Tuning an antibody Fv against a GNAT family N-acetyltransferase

A glutamate on one of the target's helices sat against a valine from one antibody loop while pairing its charge with an arginine from another. Around it lay more helical surface, and beyond that, loops bearing arginines and a tyrosine. The target was a GNAT family N-acetyltransferase from the Terrabacteria group.

Target sequence: MISRFLADESYWAEGRPRDLVERSIANSLNLGLYEDDRQLGFARVVTDRATFAWICDVLILSEARGKGLGTWLMECVIDHPDLHGLRRFMLVTRDAHEVYRRVGFTELPYPSRIMVRQDRSTSG

Starting Fv: VH: EVQLQQSGTVLARPGASVKMSCEASGYTFTVQYFHWVKQRPGQGLEWIGAIRLRSGITSYIQKFKGKAKLTAVTSTTSVYMELSSLTNEDSAVYYCTLQDYVEEQIYWGQGTLVTVSA VL: EIVLTQSPVTLSVTPGDSVSLSCRASRDDMLPVHWFQQTSHESPRLLIKYNNKRNSGIPSRFSGSGSGTDFTLSINSVETEDFGMYFCQQSGLRTATFGGGTKLEIK

A model of the two together, with the target as the first chain:
């Protein structure tokens, strides 16, 4: 189910191979957002479950957007038992800052302390 | 506009317990922690602990573990602090506070005065 | 446990003086500092948030600076309504720490 969801909404548009998607899910903590038995959203968290979490792939189906579900999904992530007591949650967002602020994220207080080694996406 | 309304003055005897409340109004529901702060007369601010409204998850400074108990009721947007085994050292004003990361504000209740006397 | 140390404990000045109040954290947790004023028996008032951002309605004579472990609140040309207590605070989501406070009093 999750692989089909990701390929249809986010990763299929970017051209990611299915085996790459499956490996990322297998090595992450995953949360699905459901209405009855229909999945409306998905969040993937890369974490050691002890010190740090990186919030990846936060997705809401296009027909389910605008209903506060992104915020609710993030509430479920930060309340997940395996993520209790982590010192730091991090993410990258282009235009959903307010959603994440509602769950306690802020911009970096010291941006120069965070470095990135960046390459292109694998779409193609 | 966000307001934190705290319960009124409490007079108590040593050994008793007291429960005080903090009710938020004008608040857009978000995932946030309500904090409790102690201030004895003429003294500074001392953090007690925090509770997340929807989940009830709590955090306490070690000094107040077993002394303070935080609870929450989501339907009324209210949090409560119970102090047990009161002594004269517990006589203080107790504030609830709430940090709003969207509006970048920190709201304070008006305080609850607790007086413990024999 | 993190400690915020404020200095001086008391600062006696004449209206019109400019002053700096210090707040030092015992370690660098990559958290910002907020500054509060308490001039009466009422709740503290937020002055400066996130190290250097003035809260709405706060006069421009108040400013904040600093990073890491050393933070400063500056008051240019102190006015009579400025006398009182000043506290710094650092907080994560579910924890907070206050400094011991600085009393600003008239000389």
């Amino acid at each position: 189910m999750i692989s089909r969801f990701l390929a249809d909404e986010s990763y299929w548009a970017e051209g990611r191979p299915r085996d790459l998607v499956e490996r990322s899910i297998a090595n992450s903590l995953n949360l699905g957002l459901y209405e009855d038995d229909r999945q409306l959203g998905f969040a993937r968290v890369v974490t050691d479950r002890a010190t740090f979490a990186w919030i990846c792939d936060v997705l809401i189906l296009s027909e389910a957007r605008g209903k506060g579900l992104g915020t609710w999904l993030m509430e479920c992530v930060i309340d997940h038992p395996d993520l209790h007591g982590l010192r730091r949650f991090m993410l990258v967002t282009r235009d959903a800052h307010e959603v994440y602020r509602r769950v306690g994220f802020t911009e970096l207080p010291y941006p120069s302390r965070i470095m990135v080694r960046q390459d292109r996406s694998t779409s193609g | 506009e966000v307001q934190l309304q705290q319960s009124g003055t409490v007079l108590a005897r040593p050994g008793a317990s007291v429960k005080m409340s903090c009710e938020a109004s004008g608040y857009t529901f978000t995932v946030q922690y309500f904090h409790w702060v102690k201030q004895r007369p003429g003294q500074g601010l001392e953090w007690i602990g925090a509770i997340r409204l929807r989940s009830g998850i709590t955090s306490y400074i070690q000094k107040f573990k077993g002394k303070a108990k935080l609870t929450a009721v989501t339907s009324t947007t209210s949090v409560y602090m119970e102090l047990s085994s009161l002594t004269n050292e517990d006589s203080a004003v107790y504030y609830c506070t709430l940090q709003d990361y969207v509006e970048e504000q920190i709201y304070w209740g008006q305080g609850t005065l607790v007086t413990v006397s024999a | 446990e993190i400690v915020l140390t404020q200095s001086p404990v008391t600062l006696s000045v004449t209206p019109g003086d400019s002053v700096s109040l210090s707040c030092r954290a015992s370690r660098d947790d990559m958290l910002p500092v907020h500054w509060f004023q308490q001039t009466s028996h009422e709740s503290p008032r937020l002055l400066i948030k996130y190290n250097n951002k003035r809260n709405s309605g706060i006069p421009s004579r108040f400013s904040g600076s600093g990073s890491g472990t050393d933070f400063t609140l500056s008051i240019n040309s102190v006015e009579t309504e400025d006398f009182g207590m000043y506290f710094c605070q650092q907080s994560g989501l579910r924890t907070a720490t206050f400094g011991g406070g600085t009393k600003l009093e008239i000389k």

Every structure and binding outcome here came from prediction, and none was measured. Numbering runs sequentially along each chain, without an antibody scheme, and binder residues are marked VH or VL.

That glutamate was target E75, met by VH V31 and VH R54. Nearby, VH R52 paired with target D79, while VL D28 and VL D29 paired with target R113 and R87, respectively. Each variant was made from, and compared with, the best design so far, the incumbent.

VH V102→W gave a large predicted loss. The valine, in CDR-H3, had nestled against target E98, R101 and R102, whereas the tryptophan variant could not be placed reliably on the target. A bulky indole may not have fitted against that helix, though there were no contacts to confirm it. The valine stayed.

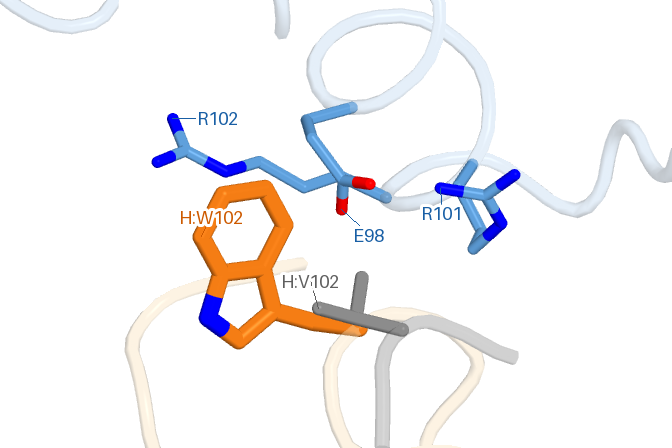
VH V102→W is shown with the old side chain gray, the new one orange, and target E98, R101 and R102 blue. In every panel, a dashed line is a polar contact in that particular model; the text counts only contacts that most of the models share.

VH R52→N was inferior by the score and was dropped. The CDR-H2 arginine had formed a salt bridge with target D79, and with asparagine the prediction settled on no trustworthy arrangement. A short, neutral amide probably could not replace the arginine's reach and charge.

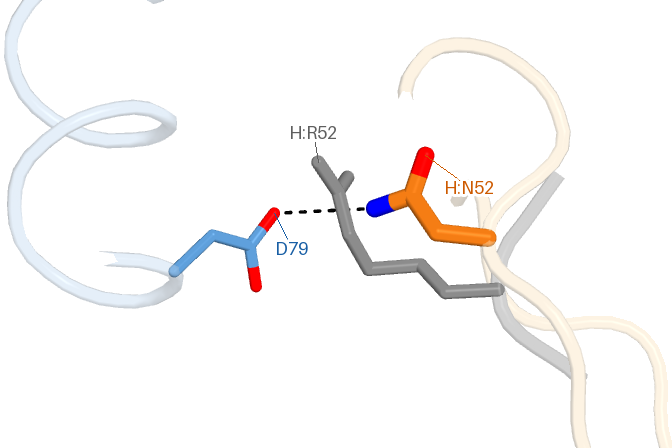
VH R52→N is shown beside target D79.

VL N51→D left predicted affinity about the same. The CDR-L2 asparagine had only grazed target Y110, and the aspartate hydrogen-bonded to it. Meanwhile, a backbone hydrogen bond to that tyrosine appeared at VL L31 and disappeared at VL G68. This looked like a rearrangement without net benefit, and it was not kept.

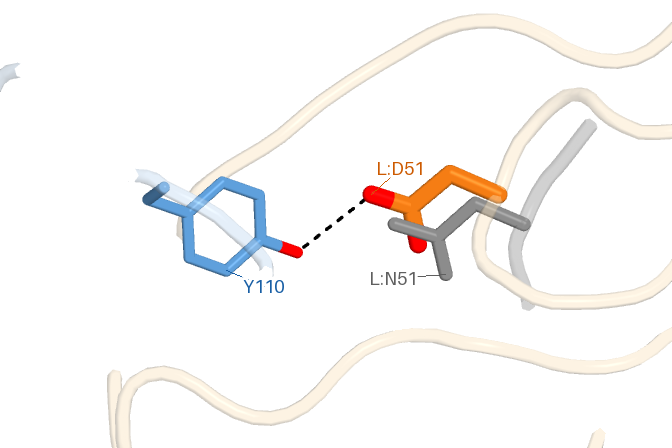
VL N51→D is shown beside target Y110.

VH R54→K + VL L31→R was level with the incumbent by the score. Lysine preserved the CDR-H2 salt bridge to target E75, suggesting that either cation could serve. The CDR-L1 arginine, like the leucine, scarcely reached target Y110. VL D29 and VL M30 picked up contacts with target R88, but the pair was not adopted.

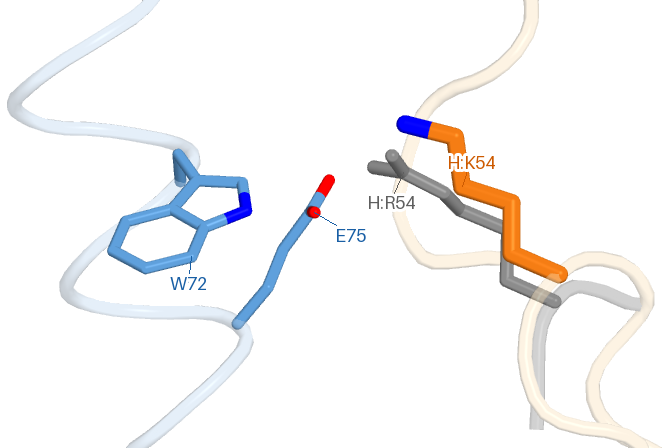
VH R54→K is shown with target W72 and E75.

VH V31→T + VL D28→S brought neither a predicted gain nor a loss. In CDR-H1, threonine kept the valine's contacts with target E75 and V103, lost target I78, and hydrogen-bonded to the backbone of target R102. In CDR-L1, serine replaced the salt bridge to target R113 with a hydrogen bond, and VL M30 slipped off that arginine. New hydrogen bonds from VH Q32 and VH Y33 may have offset the losses. The incumbent stood.

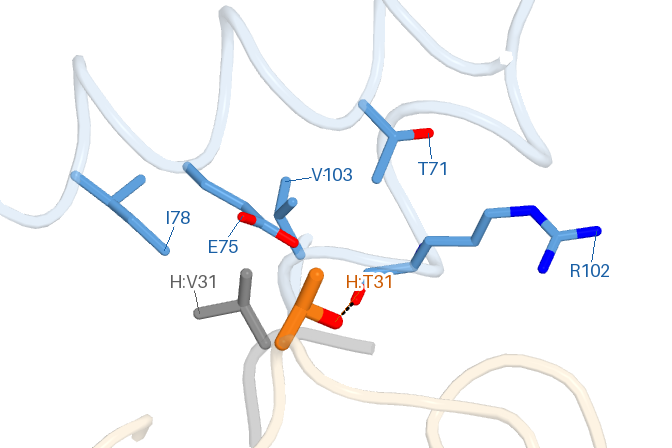
VH V31→T is shown among target T71, E75, I78, R102 and V103.

VH F29→N + VH V31→H was expected to bind about as well as the incumbent. Within CDR-H1, the phenylalanine had made no lasting target contact, while the asparagine hydrogen-bonded to the backbone of target R102. The histidine exchanged target I78 for T71 and added a hydrogen bond to target E75. New hydrogen bonds must repay the cost of displacing water, which may be why these added nothing. Neither mutation was retained.

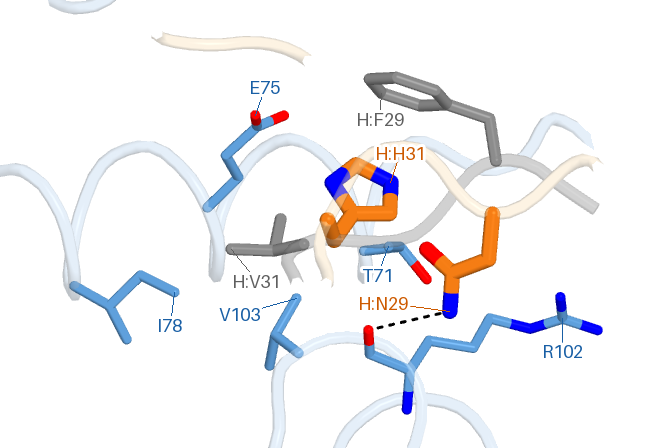
VH F29→N + VH V31→H is shown among target T71, E75, I78, R102 and V103.

VH Y101→F + VL R94→W increased predicted affinity and became the incumbent. In CDR-H3, phenylalanine lay against target G104 and T106 just as tyrosine had, so those contacts did not need the hydroxyl. In CDR-L3, arginine had merely brushed target H84 and G85, whereas tryptophan rested against the histidine. A broad ring meeting another ring was a plausible source of the gain, but neither mutation was tried alone, so the credit belonged to the pair.

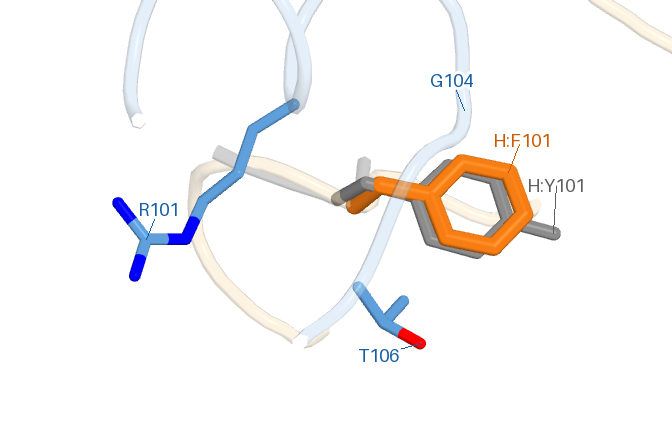
VH Y101→F is shown with target R101, G104 and T106.

VH I57→V made no appreciable difference by the score. Both side chains at this CDR-H2 position leaned on target H84, so the extra carbon of isoleucine seemed to matter little. The incumbent kept its isoleucine.

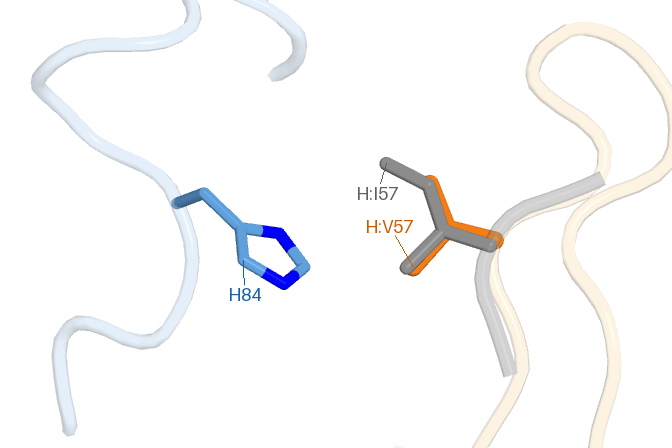
VH I57→V is shown beside target H84.

VH R52→N, now made on the new incumbent, decreased predicted affinity. The salt bridge to target D79 dwindled to a glancing contact from asparagine. VH R54 formed its own bridge to that aspartate, apparently without making up the difference. Losses in both backgrounds suggested that a long, positive side chain mattered here, and the arginine remained.

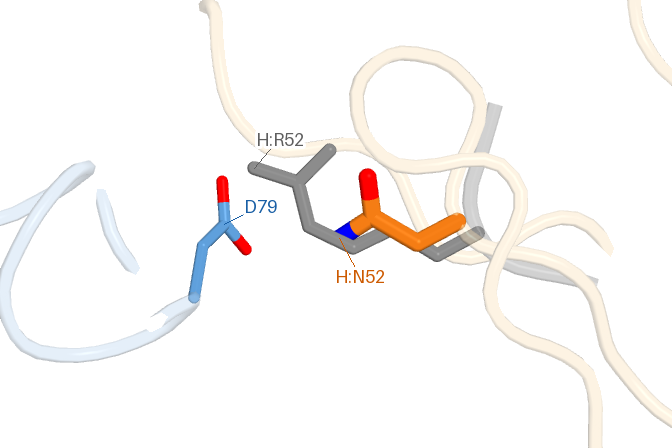
VH R52→N is shown next to target D79.

VH V31→T, on its own, left predicted affinity essentially unchanged. Threonine stayed against target E75 and again hydrogen-bonded to the backbone of target R102, but gave up the valine's contacts with target I78 and V103. Nonpolar packing seemed to have been traded evenly for a polar bond, and the mutation was set aside.

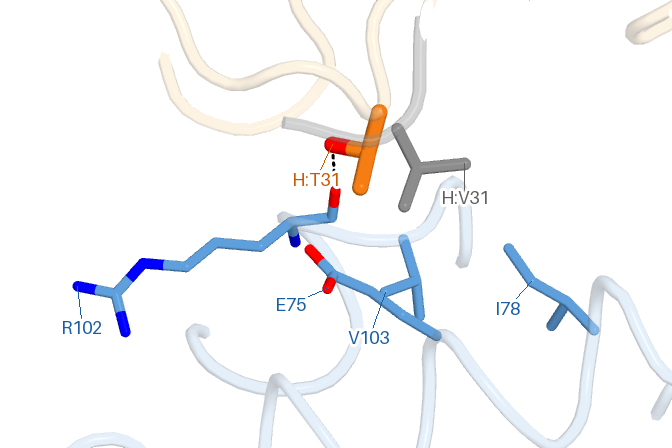
VH V31→T is shown with target E75, I78, R102 and V103.

VL P32→V was superior by the score and was carried forward. Proline and valine both sat against target P109, and the differences appeared elsewhere. In the same CDR-L1 loop, VL D29 gained a salt bridge to target R88 and VL M30 settled against it, while across the interface VH F101 lost target T106. Removing proline's backbone constraint may have let the loop fit better. Similar contacts with target R88 had appeared earlier without a gain, however, so they were an incomplete explanation.

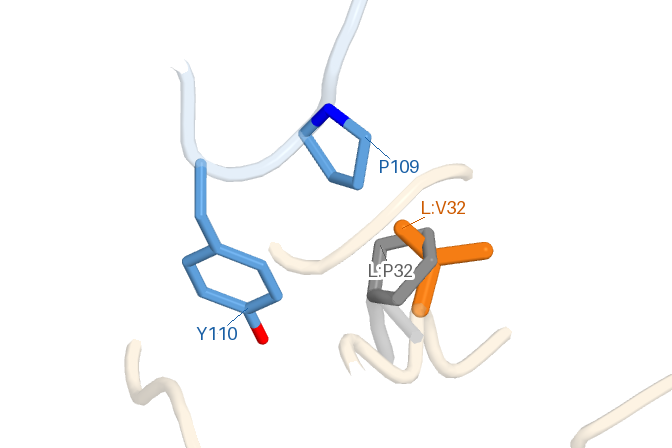
VL P32→V is shown with target P109 and Y110.

VH T30→F + VL Y50→R roughly tied with the incumbent by the score. In CDR-H1, threonine's hydrogen bond to target E75 gave way to a phenyl ring against target T71. In CDR-L2, where tyrosine had skimmed target T106, arginine lay along it and hydrogen-bonded to the backbone of target E107. The effects may have cancelled or may each have been small, and neither mutation was kept.

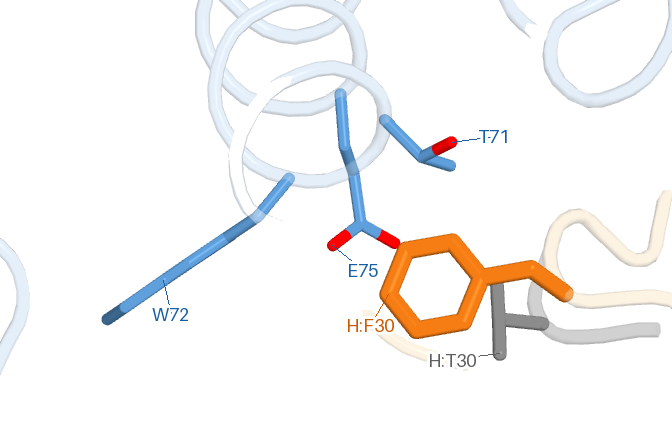
VH T30→F is shown with target T71, W72 and E75.

VL Y50→L was expected to be neither a stronger nor a weaker binder. The tyrosine's marginal touch on target T106 vanished, and leucine found no stable partner. With arginine also tolerated, this position seemed to contribute little. The tyrosine stayed.

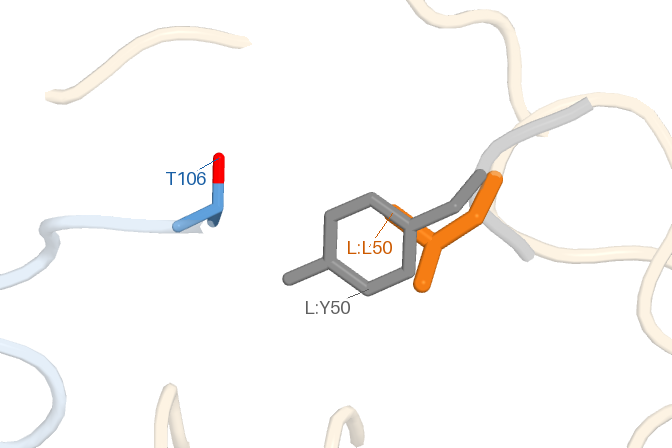
VL Y50→L is shown beside target T106.

With VH V102→I, predicted affinity held about steady. Isoleucine kept the valine's contact with target R102 and also reached target R101, while VL W94 lost its hold on target H84. This CDR-H3 position apparently had room for an extra carbon, though not for tryptophan. The incumbent was unchanged.

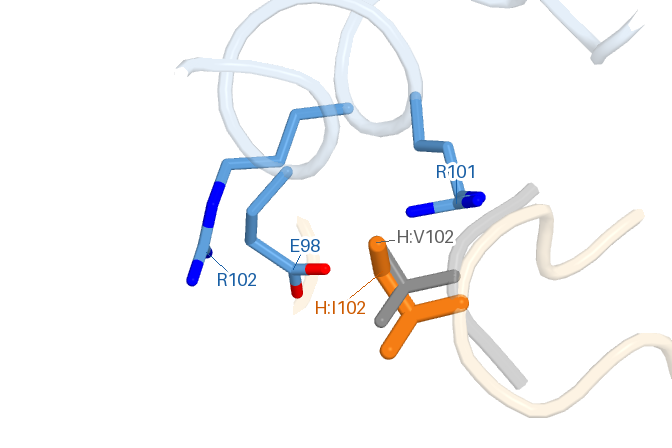
VH V102→I is shown with target E98, R101 and R102.

VH Y33→F produced a predicted gain and joined the incumbent. The CDR-H1 tyrosine had hovered at the edge of target I78 and D79, whereas phenylalanine sat against the isoleucine. Shedding the hydroxyl plausibly suited that nonpolar spot. VL L93 also closed on target I78, VL M30 reached target I114, and VH R52 lay along target E75, although VH V31 lost target V103.

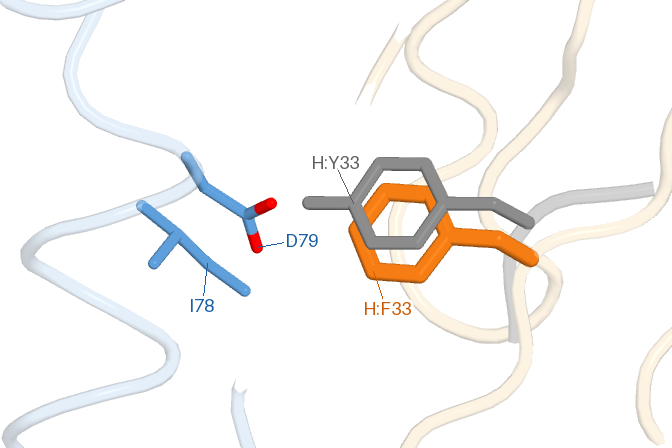
VH Y33→F is shown with target I78 and D79.

VH T30→A + VL R27→K was comparable to the incumbent by the score. In CDR-H1, threonine had only brushed target T71, and alanine was similarly peripheral to target T71 and E75. In CDR-L1, arginine had sat near the like charge of target R87, while lysine made no persistent contact. Easing that apparent repulsion brought no evident benefit in this pair, which was not adopted.

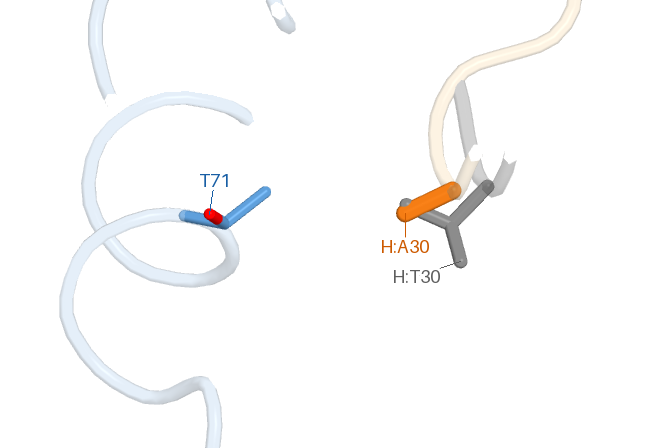
VH T30→A is shown beside target T71.

The best design overall carried VH Y33→F + VH Y101→F + VL P32→V + VL R94→W. It was expected to be a much stronger binder than the starting Fv, although its interface was modelled with only moderate confidence.

Final Fv: VH: EVQLQQSGTVLARPGASVKMSCEASGYTFTVQFFHWVKQRPGQGLEWIGAIRLRSGITSYIQKFKGKAKLTAVTSTTSVYMELSSLTNEDSAVYYCTLQDFVEEQIYWGQGTLVTVSA VL: EIVLTQSPVTLSVTPGDSVSLSCRASRDDMLVVHWFQQTSHESPRLLIKYNNKRNSGIPSRFSGSGSGTDFTLSINSVETEDFGMYFCQQSGLWTATFGGGTKLEIK

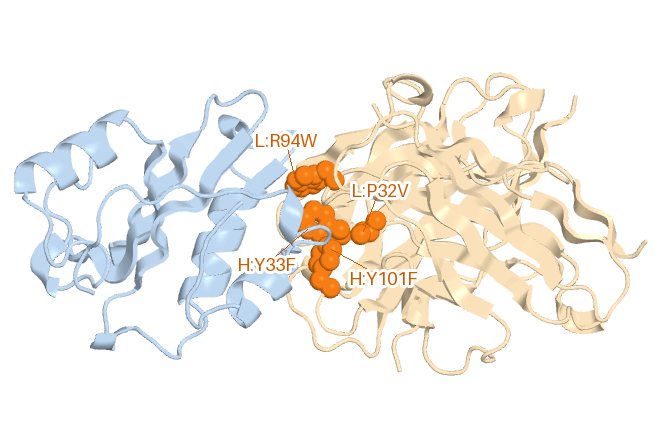
The whole final complex is shown with the target pale blue, the binder pale orange, and side chains that differ from the start as orange spheres.

For this target, the predictions favored complementary charges on both chains. Positive side chains at VH 52 and VH 54 met the acidic helix bearing target E75 and D79, with lysine tolerated at VH 54. Aspartates at VL 28 and VL 29 met target R113, R87 and R88, though serine at VL 28 was tolerated in a paired variant.

Around those charges, the predictions favored nonpolar side chains: phenylalanine at VH 33 against target I78, and valine over proline at VL 32 against target P109, with VL M30 nestled among target R88, Y110, R113 and I114. Tryptophan at VL 94 against target H84 and phenylalanine at VH 101 against target G104 were favored together. VH 102 suited a compact, branched residue, either valine or isoleucine. Variants that added hydrogen bonds brought no predicted gain, and the changes to avoid were tryptophan's bulk at VH 102 and a short, neutral asparagine in place of the arginine at VH 52.